# Nanobody swaps at the surface of a Rap1a domain protein

The target is a Rap1a immunity protein domain-containing protein from Leisingera sp. ANG-M7. Its site is largely helical, with aromatic and aliphatic side chains among polar ones, and includes loops bearing two glutamates.

Target sequence: MIAAALITACSSAAHANNLTGNDLHRMCNQHEGSDLLNSACAFWVIGAWEGMKWGAASVLFVANEGGSAAQINQDVNLILGTCAPESATWEQQTDVFAKYLADHPETRHDSARSLLLASGREAFPCGGTN

Starting nanobody: QVQLVESGGGLVQAGGSLRLSCAASGSISSLNAMGWYRQAPGKERELVAAITNVGITRYADSVKGRFTISRDNAKNTVYLQMNSLKPEDTAVYYCNFERLVLAGGRFYDEEYWGKGTPVTVSS

Backbone model:
């Protein structure tokens, strides 16, 4: 008689895990006034930057046998290749990423995290050598 | 917030031993170091020994070979085994906890101190 109860929520929606530049472009630039999409953009940018910084700091902490916050900040910036000013807000850095996505449509199929790094390196280079 | 509770100080004869303990409580799941500083009367506070949450140690030259710092991460407790004590080791010994905090895209040092435990080494 009735046995349709096992058609579980499709896990296809649960595994959309490799966010691309296309996904972030929709959230950051094409949210059409949606507070949820605009918030998802900002929080993703903050979370991605902080995660990458903690990852770098964890390696540096072992390699440097500890280290002060001042040394860690400097070394993290050099490892990530981006040196945003101390006064740059998360809102500003989100805007930098959104602009990068708008300006580079040919790259949007790539990983959103790779494009985030590229955007920071373009906007806030750590000074030239050579 | 981190709270530090020190124990193990006291009076001991030269050549003797003491073991200091310091237990940390509160939110401590970050990159950190724990250790001991000391301040003798009329002198500046100085590092004695420190150990990171990953086991990396540092010692003042004046205590190398005599003092051993160790750490139990499960109990968030640091120990200082002080052997071959000398009158110049007489001081108030302070537990120190320092950690990295990430805020606003930058790392900051956050530092906490114990109340101090006196150690007197008599000749």
């Amino acid at each position: 008689m009735i046995a349709a109860a096992l058609i579980t929520a499709c896990s296809s929606a649960a595994h959309a895990n490799n966010l691309t530049g296309n996904d972030l472009h929709r959230m950051c630039n094409q949210h059409e006034g949606s507070d949820l999409l605009n918030s998802a953009c900002a929080f993703w940018v903050i979370g991605a930057w902080e995660g990458m910084k903690w990852g770098a700091a964890s390696v540096l902490f072992v390699a440097n046998e500890g280290g002060s916050a001042a040394q860690i900040n400097q070394d993290v910036n050099l490892i990530l290749g981006t040196c945003a000013p101390e006064s740059a807000t998360w809102e500003q850095q989100t805007d930098v990423f959104a602009k990068y996505l708008a300006d580079h449509p040919e790259t949007r199929h790539d990983s959103a995290r790779s494009l985030l790094l590229a955007s920071g390196r373009e906007a806030f280079p750590c000074g030239g050598t050579n | 917030q981190v709270q530090l509770v020190e124990s193990g100080g006291g009076l001991v004869q030269a050549g003797g031993s003491l073991r200091l303990s310091c237990a940390a409580s509160g939110s401590i799941s970050s990159l950190n170091a724990m250790g001991w500083y000391r301040q003798a009367p009329g002198k500046e506070r100085e590092l004695v020994a420190a150990i990171t949450n990953v086991g990396i140690t540092r010692y003042a030259d004046s205590v190398k070979g005599r003092f051993t710092i160790s750490r139990d991460n499960a109990k968030n407790t640091v120990y200082l085994q002080m052997n071959s004590l000398k009158p110049e080791d007489t001081a108030v010994y302070y537990c120190n906890f320092e950690r990295l905090v990430l805020a606003g895209g930058r790392f900051y040092d956050e530092e906490y101190w114990g109340k101090g435990t006196p150690v007197t080494v008599s000749s």

The structures here are computed, so every effect on binding is a prediction rather than a measurement. Numbering runs sequentially along each chain, not by an antibody scheme. Each mutant is built on the parent sequence, the best design so far, and compared with it.

## Phenylalanine 107 to tyrosine

This CDR3 swap comes out behind in the prediction. Phe107 lies against the target's Lys53, Trp54, Ala57, Ile72 and Asn73, with a backbone hydrogen bond to Asn73. The mutant cannot be placed reliably; perhaps the added hydroxyl sits poorly in these largely nonpolar surroundings.

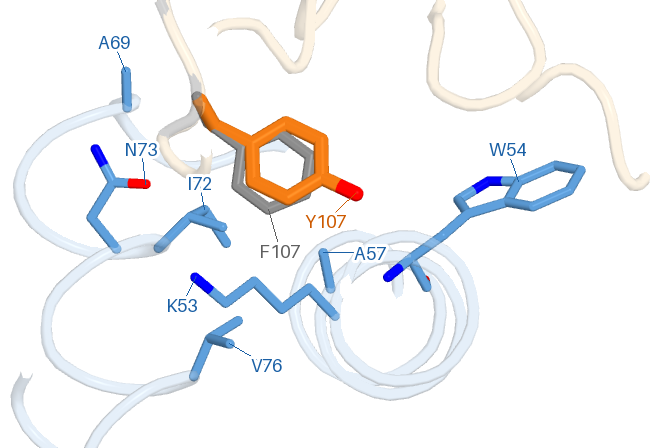
Phenylalanine 107 to tyrosine near target Trp54 and Ile72, with the old side chain gray, the new orange and target residues blue. In every panel, a dashed line is a polar contact in that particular model; the description keeps to bonds found in a majority of the models.

## Threonine 52 to valine, leucine 100 to valine

The prediction is essentially unchanged, and the parent sequence stays. In CDR2, Val52 meets target Phe61 as threonine did. In CDR3, the shorter Val100 keeps target Ile72 but loses Phe61 and Ala69. The binder's Gly105 gains a backbone hydrogen bond to target Glu50, which may compensate.

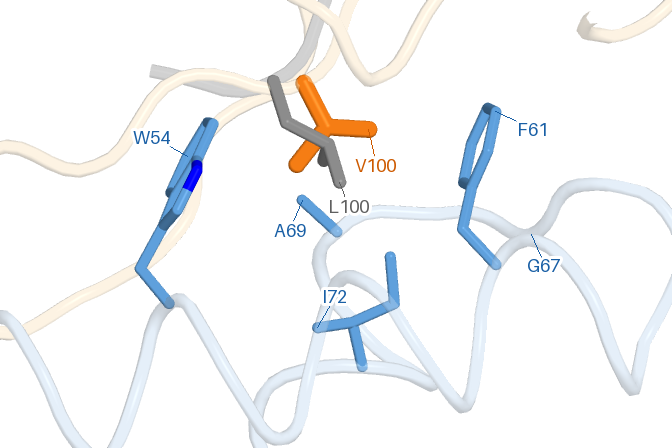
Leucine 100 to valine beside target Phe61, Ala69 and Ile72.

## Leucine 31 to threonine

With threonine at this CDR1 position, the nanobody is predicted to bind more weakly. Leu31 spans the target's Trp54, Ala57, Ser58 and Phe61. The mutant's placement is uncertain, but a shorter, polar side chain plausibly covers that greasy patch less well.

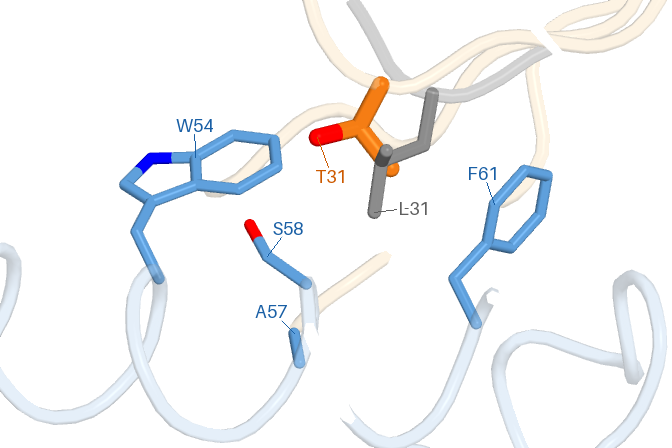
Leucine 31 to threonine facing target Trp54, Ala57, Ser58 and Phe61.

## Phenylalanine 107 to isoleucine

Isoleucine comes out behind in the prediction, with no dependable bound model. It is still hydrophobic, so shape probably matters: a branched chain cannot reproduce the flat ring lying between target Trp54 and Ile72.

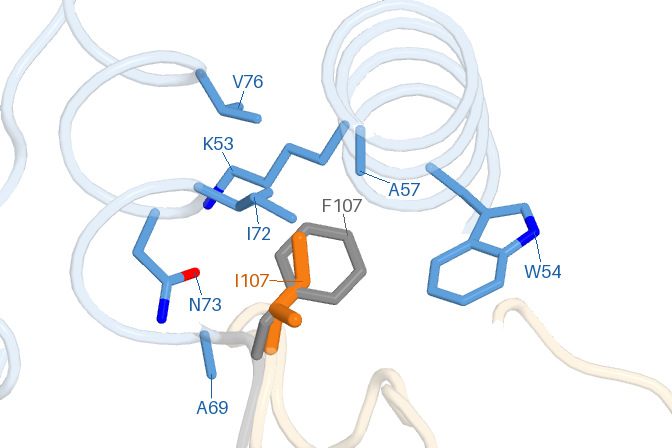
Phenylalanine 107 to isoleucine near target Trp54, Ala57 and Ile72.

## Leucine 100 to tyrosine, glycine 104 to isoleucine, arginine 106 to tyrosine

Together these CDR3 swaps are predicted to weaken binding. In the parent sequence, Leu100 contacts target Phe61, Ala69 and Ile72, Gly104 grazes Trp90, and Arg106 lies along Asn73 and forms a salt bridge with Glu86. Added bulk, lost flexibility or lost charge could each contribute; the mutant models too uncertainly to say.

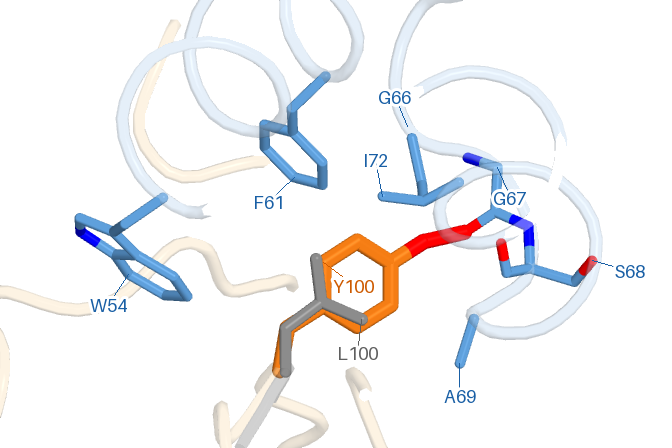
Leucine 100 to tyrosine near target Phe61, Ala69 and Ile72.

## Leucine 102 to phenylalanine, phenylalanine 107 to leucine

This CDR3 pair comes out far behind in the prediction, and no convincing complex emerges. Leu102 normally rests against target Glu50 and Trp54, so both swaps alter contacts with that tryptophan. A ring at 102 apparently cannot replace the one at 107, though neither swap is isolated.

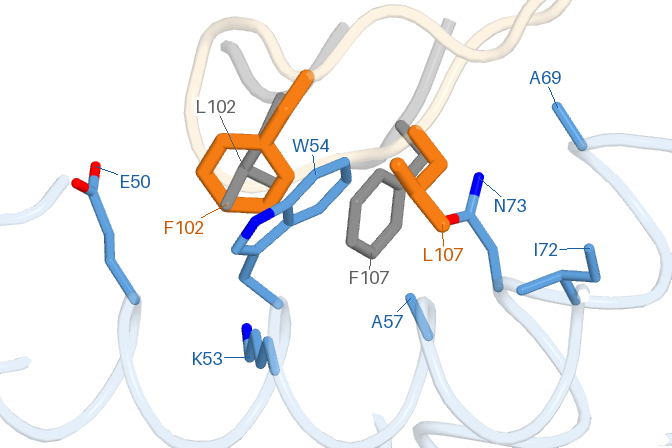
Leucine 102 to phenylalanine and phenylalanine 107 to leucine around target Glu50, Trp54 and Ile72.

## Glycine 104 to methionine, aspartate 109 to valine

Weaker binding is predicted for these two CDR3 swaps, and the binding geometry is unresolved. Asp109 touches target Ala69 and hydrogen bonds to its backbone, which a valine side chain cannot do. Methionine could also hinder the loop where Gly104 skims target Trp90.

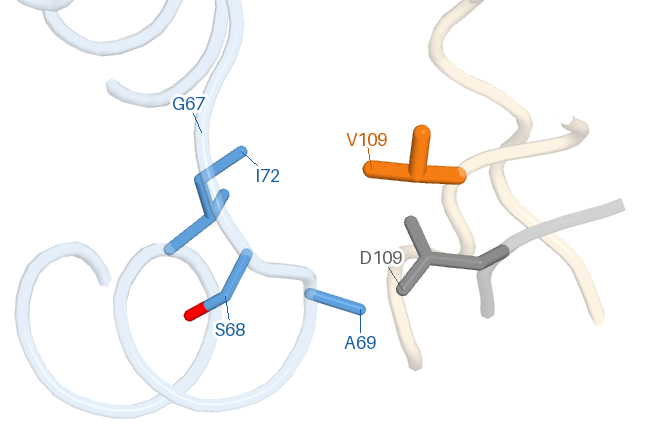
Aspartate 109 to valine beside target Ser68 and Ala69.

## Phenylalanine 107 to serine

Serine is predicted to bind much more weakly, with no trustworthy placement. Small and polar, it probably leaves bare the target surface around Trp54, Ala57 and Ile72 that the ring covered.

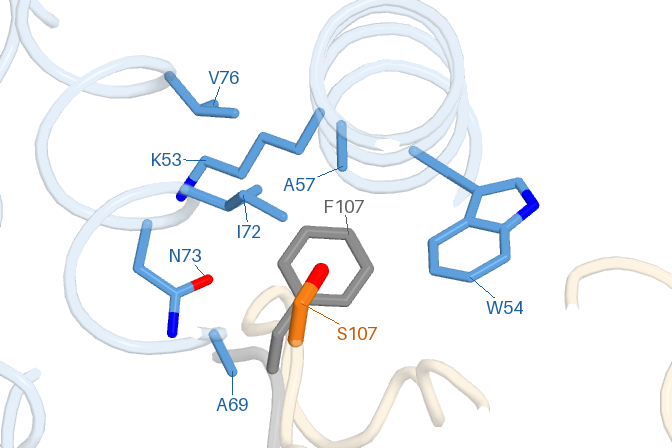
Phenylalanine 107 to serine near target Trp54, Ala57 and Ile72.

## Threonine 57 to proline

This CDR2 swap comes out ahead in the prediction and enters the parent sequence. Neither residue contacts the target consistently, so direct contacts do not explain the gain. Proline may steady the loop by restricting its backbone.

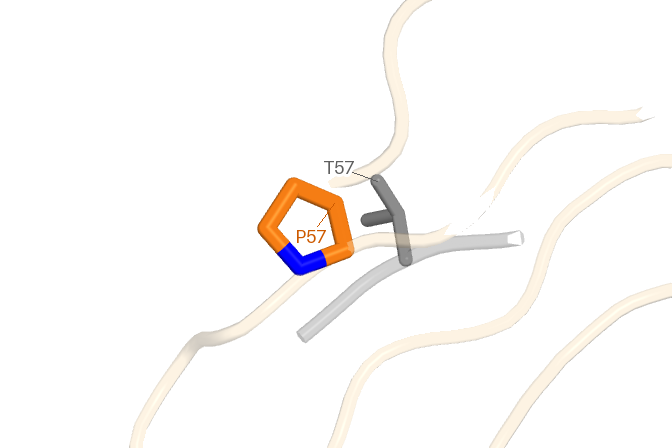
Threonine 57 to proline, with no target residue near enough to draw.

## Leucine 31 to phenylalanine, arginine 58 to lysine, leucine 100 to phenylalanine

The mutant is predicted to bind more weakly than the Pro57 parent sequence. Both leucines contact target Phe61, while Arg58 in CDR2 only brushes Glu65. Two larger rings might crowd Phe61, but without a reliable complex no single swap can be blamed.

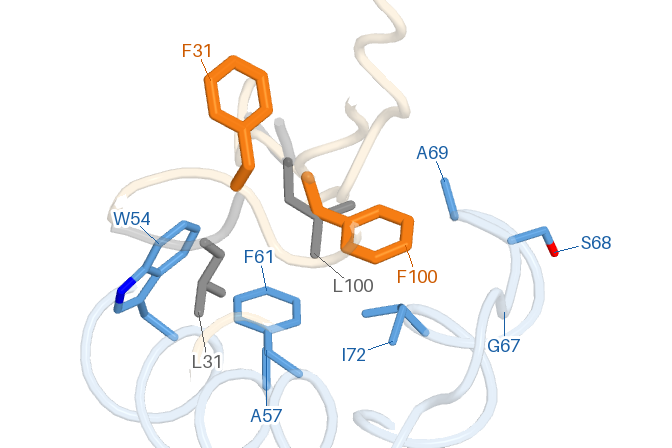
Leucines 31 and 100 to phenylalanine around target Trp54, Phe61 and Ile72.

## Asparagine 32 to aspartate, leucine 100 to glutamate, tyrosine 108 to aspartate

These swaps put the mutant far behind in the prediction, with its position on the target unclear. Asn32 in CDR1 lightly touches target Phe61, and Tyr108 in CDR3 grazes Ala69. Carboxylates probably suit this nonpolar surface badly, particularly where Leu100 met Phe61 and Ile72.

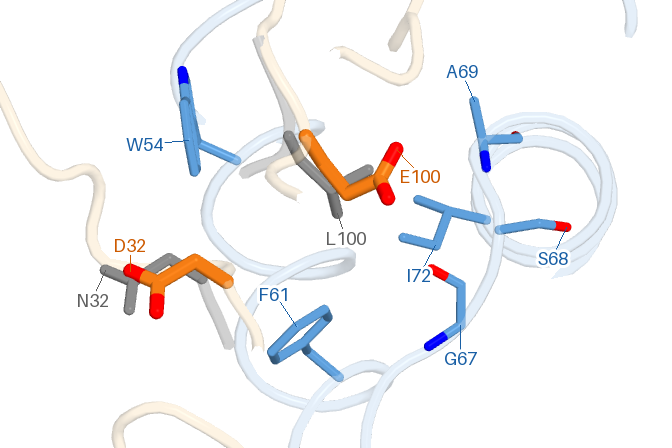
Asparagine 32 to aspartate and leucine 100 to glutamate near target Phe61 and Ile72.

## Alanine 33 to serine, isoleucine 56 to valine

This pair is predicted to bind more tightly, and both swaps join Pro57. In CDR1, Ser33 just reaches target Phe61, where alanine made no steady contact. In CDR2, Val56 keeps target Glu65 but gives up Val62. The binder's Thr52 gains target Glu65 and its Asp109 gains Ser68, suggesting a subtle reseating that cannot be assigned to either swap.

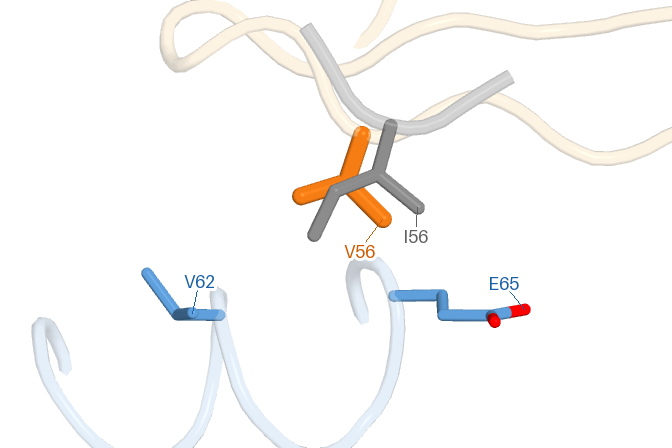
Isoleucine 56 to valine beside target Val62 and Glu65.

## Valine 54 to phenylalanine

The mutant comes out about level in the prediction and is not kept. In CDR2, Val54 only skims target Val62, whereas the ring lies against both Phe61 and Val62. The binder's Arg106 loses target Asn73, however, possibly offsetting the extra hydrophobic contact.

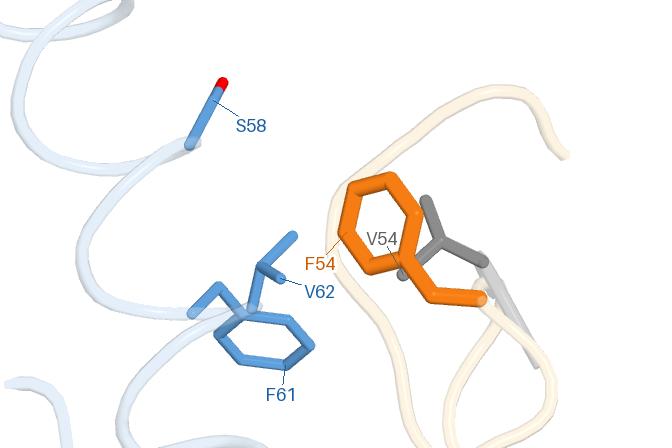
Valine 54 to phenylalanine near target Ser58, Phe61 and Val62.

## Arginine 106 to asparagine, phenylalanine 107 to tyrosine

These CDR3 neighbors together come out behind in the prediction. Asn106 hardly reaches target Asn73 and Glu86, both of which arginine contacted. Tyr107 keeps Ala57, Ala69, Ile72 and the backbone hydrogen bond to Asn73, but loses Lys53, Trp54 and its close fit against Asn73. The binder's Leu102 also loses target Trp54. This fits the earlier setback with tyrosine, though asparagine may contribute.

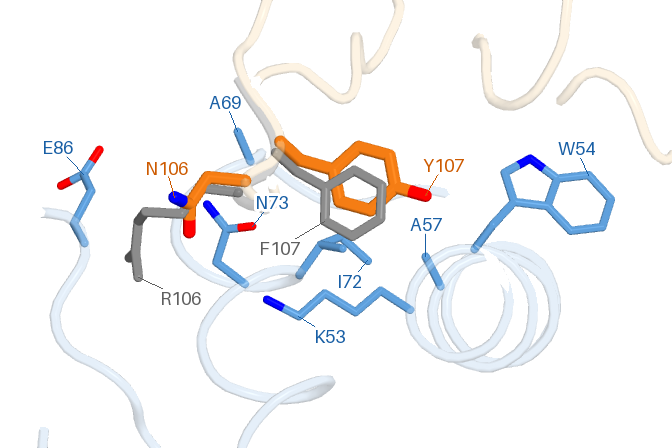
Arginine 106 to asparagine and phenylalanine 107 to tyrosine near target Trp54, Asn73 and Glu86.

## Serine 30 to glycine, arginine 106 to glycine, aspartate 109 to glutamate

Predicted binding weakens with this trio. Gly30 in CDR1 loses serine's faint contact with target Trp54, and Gly106 leaves Glu86 and only brushes Asn73. Glu109 keeps the hydrogen bond to Ala69 but loses Ser68.

The binder's Leu100 and Leu102 gain contacts, apparently too little to offset further losses: its Thr52 leaves target Glu65, its Phe107 leaves Ala69, and its Gly105 no longer hydrogen bonds to Lys53.

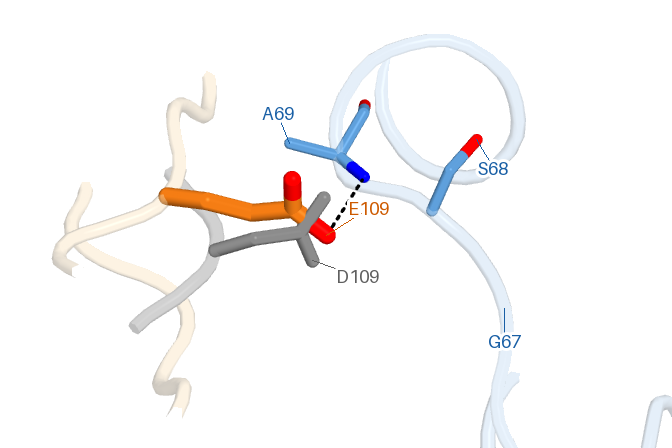
Aspartate 109 to glutamate beside target Gly67, Ser68 and Ala69.

## Valine 54 to phenylalanine, arginine 58 to lysine, glutamate 98 to histidine

The combination comes out ahead in the prediction, and all three swaps are kept. Phe54 extends valine's slight touch on target Val62 across Ser58, Phe61 and Val62. Lys58 settles against the acidic Glu65, which arginine only brushed. In CDR3, His98 grazes target Gly67, where glutamate had no steady contact. Since Phe54 alone was neutral, the gain probably needs at least one of its companions.

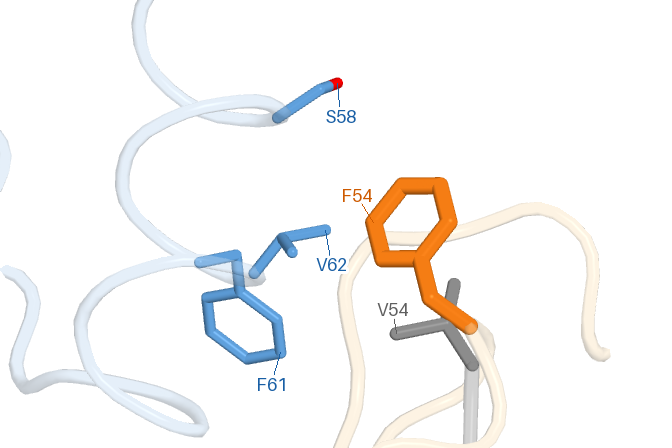
Valine 54 to phenylalanine among target Ser58, Phe61 and Val62.

## The resulting nanobody

This last mutant is the best overall, carrying Ser33, Phe54, Val56, Pro57, Lys58 and His98. It is predicted to bind far more tightly than the starting nanobody, although its modeled interface is only moderately certain.

Final sequence: QVQLVESGGGLVQAGGSLRLSCAASGSISSLNSMGWYRQAPGKERELVAAITNFGVPKYADSVKGRFTISRDNAKNTVYLQMNSLKPEDTAVYYCNFHRLVLAGGRFYDEEYWGKGTPVTVSS

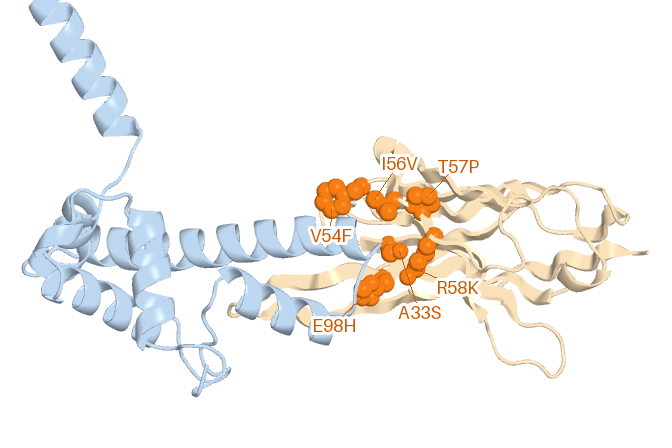
The final complex, with the target pale blue, the nanobody pale orange and changed side chains as orange spheres.

## What this target wants

The predictions favor hydrophobic cover over the target's Trp54, Ala57, Phe61 and Ile72. The binder supplies it with phenylalanine at 107 and leucines at 31, 100 and 102, though valine at 100 is tolerated alongside Val52. At the rim, they favor the long, basic Arg106 toward target Glu86 and Asp109 hydrogen bonding to Ala69, judging from combined swaps only.

The predicted gains all involve CDR2: proline at 57 on its own, and, within combinations, Val56, Phe54 and Lys58 along the target's Phe61, Val62 and Glu65. The predictions argue against replacing Phe107 or putting threonine at 31 and, less directly, against larger rings at the leucines, acids facing the hydrophobic patch, and bulk at Gly104.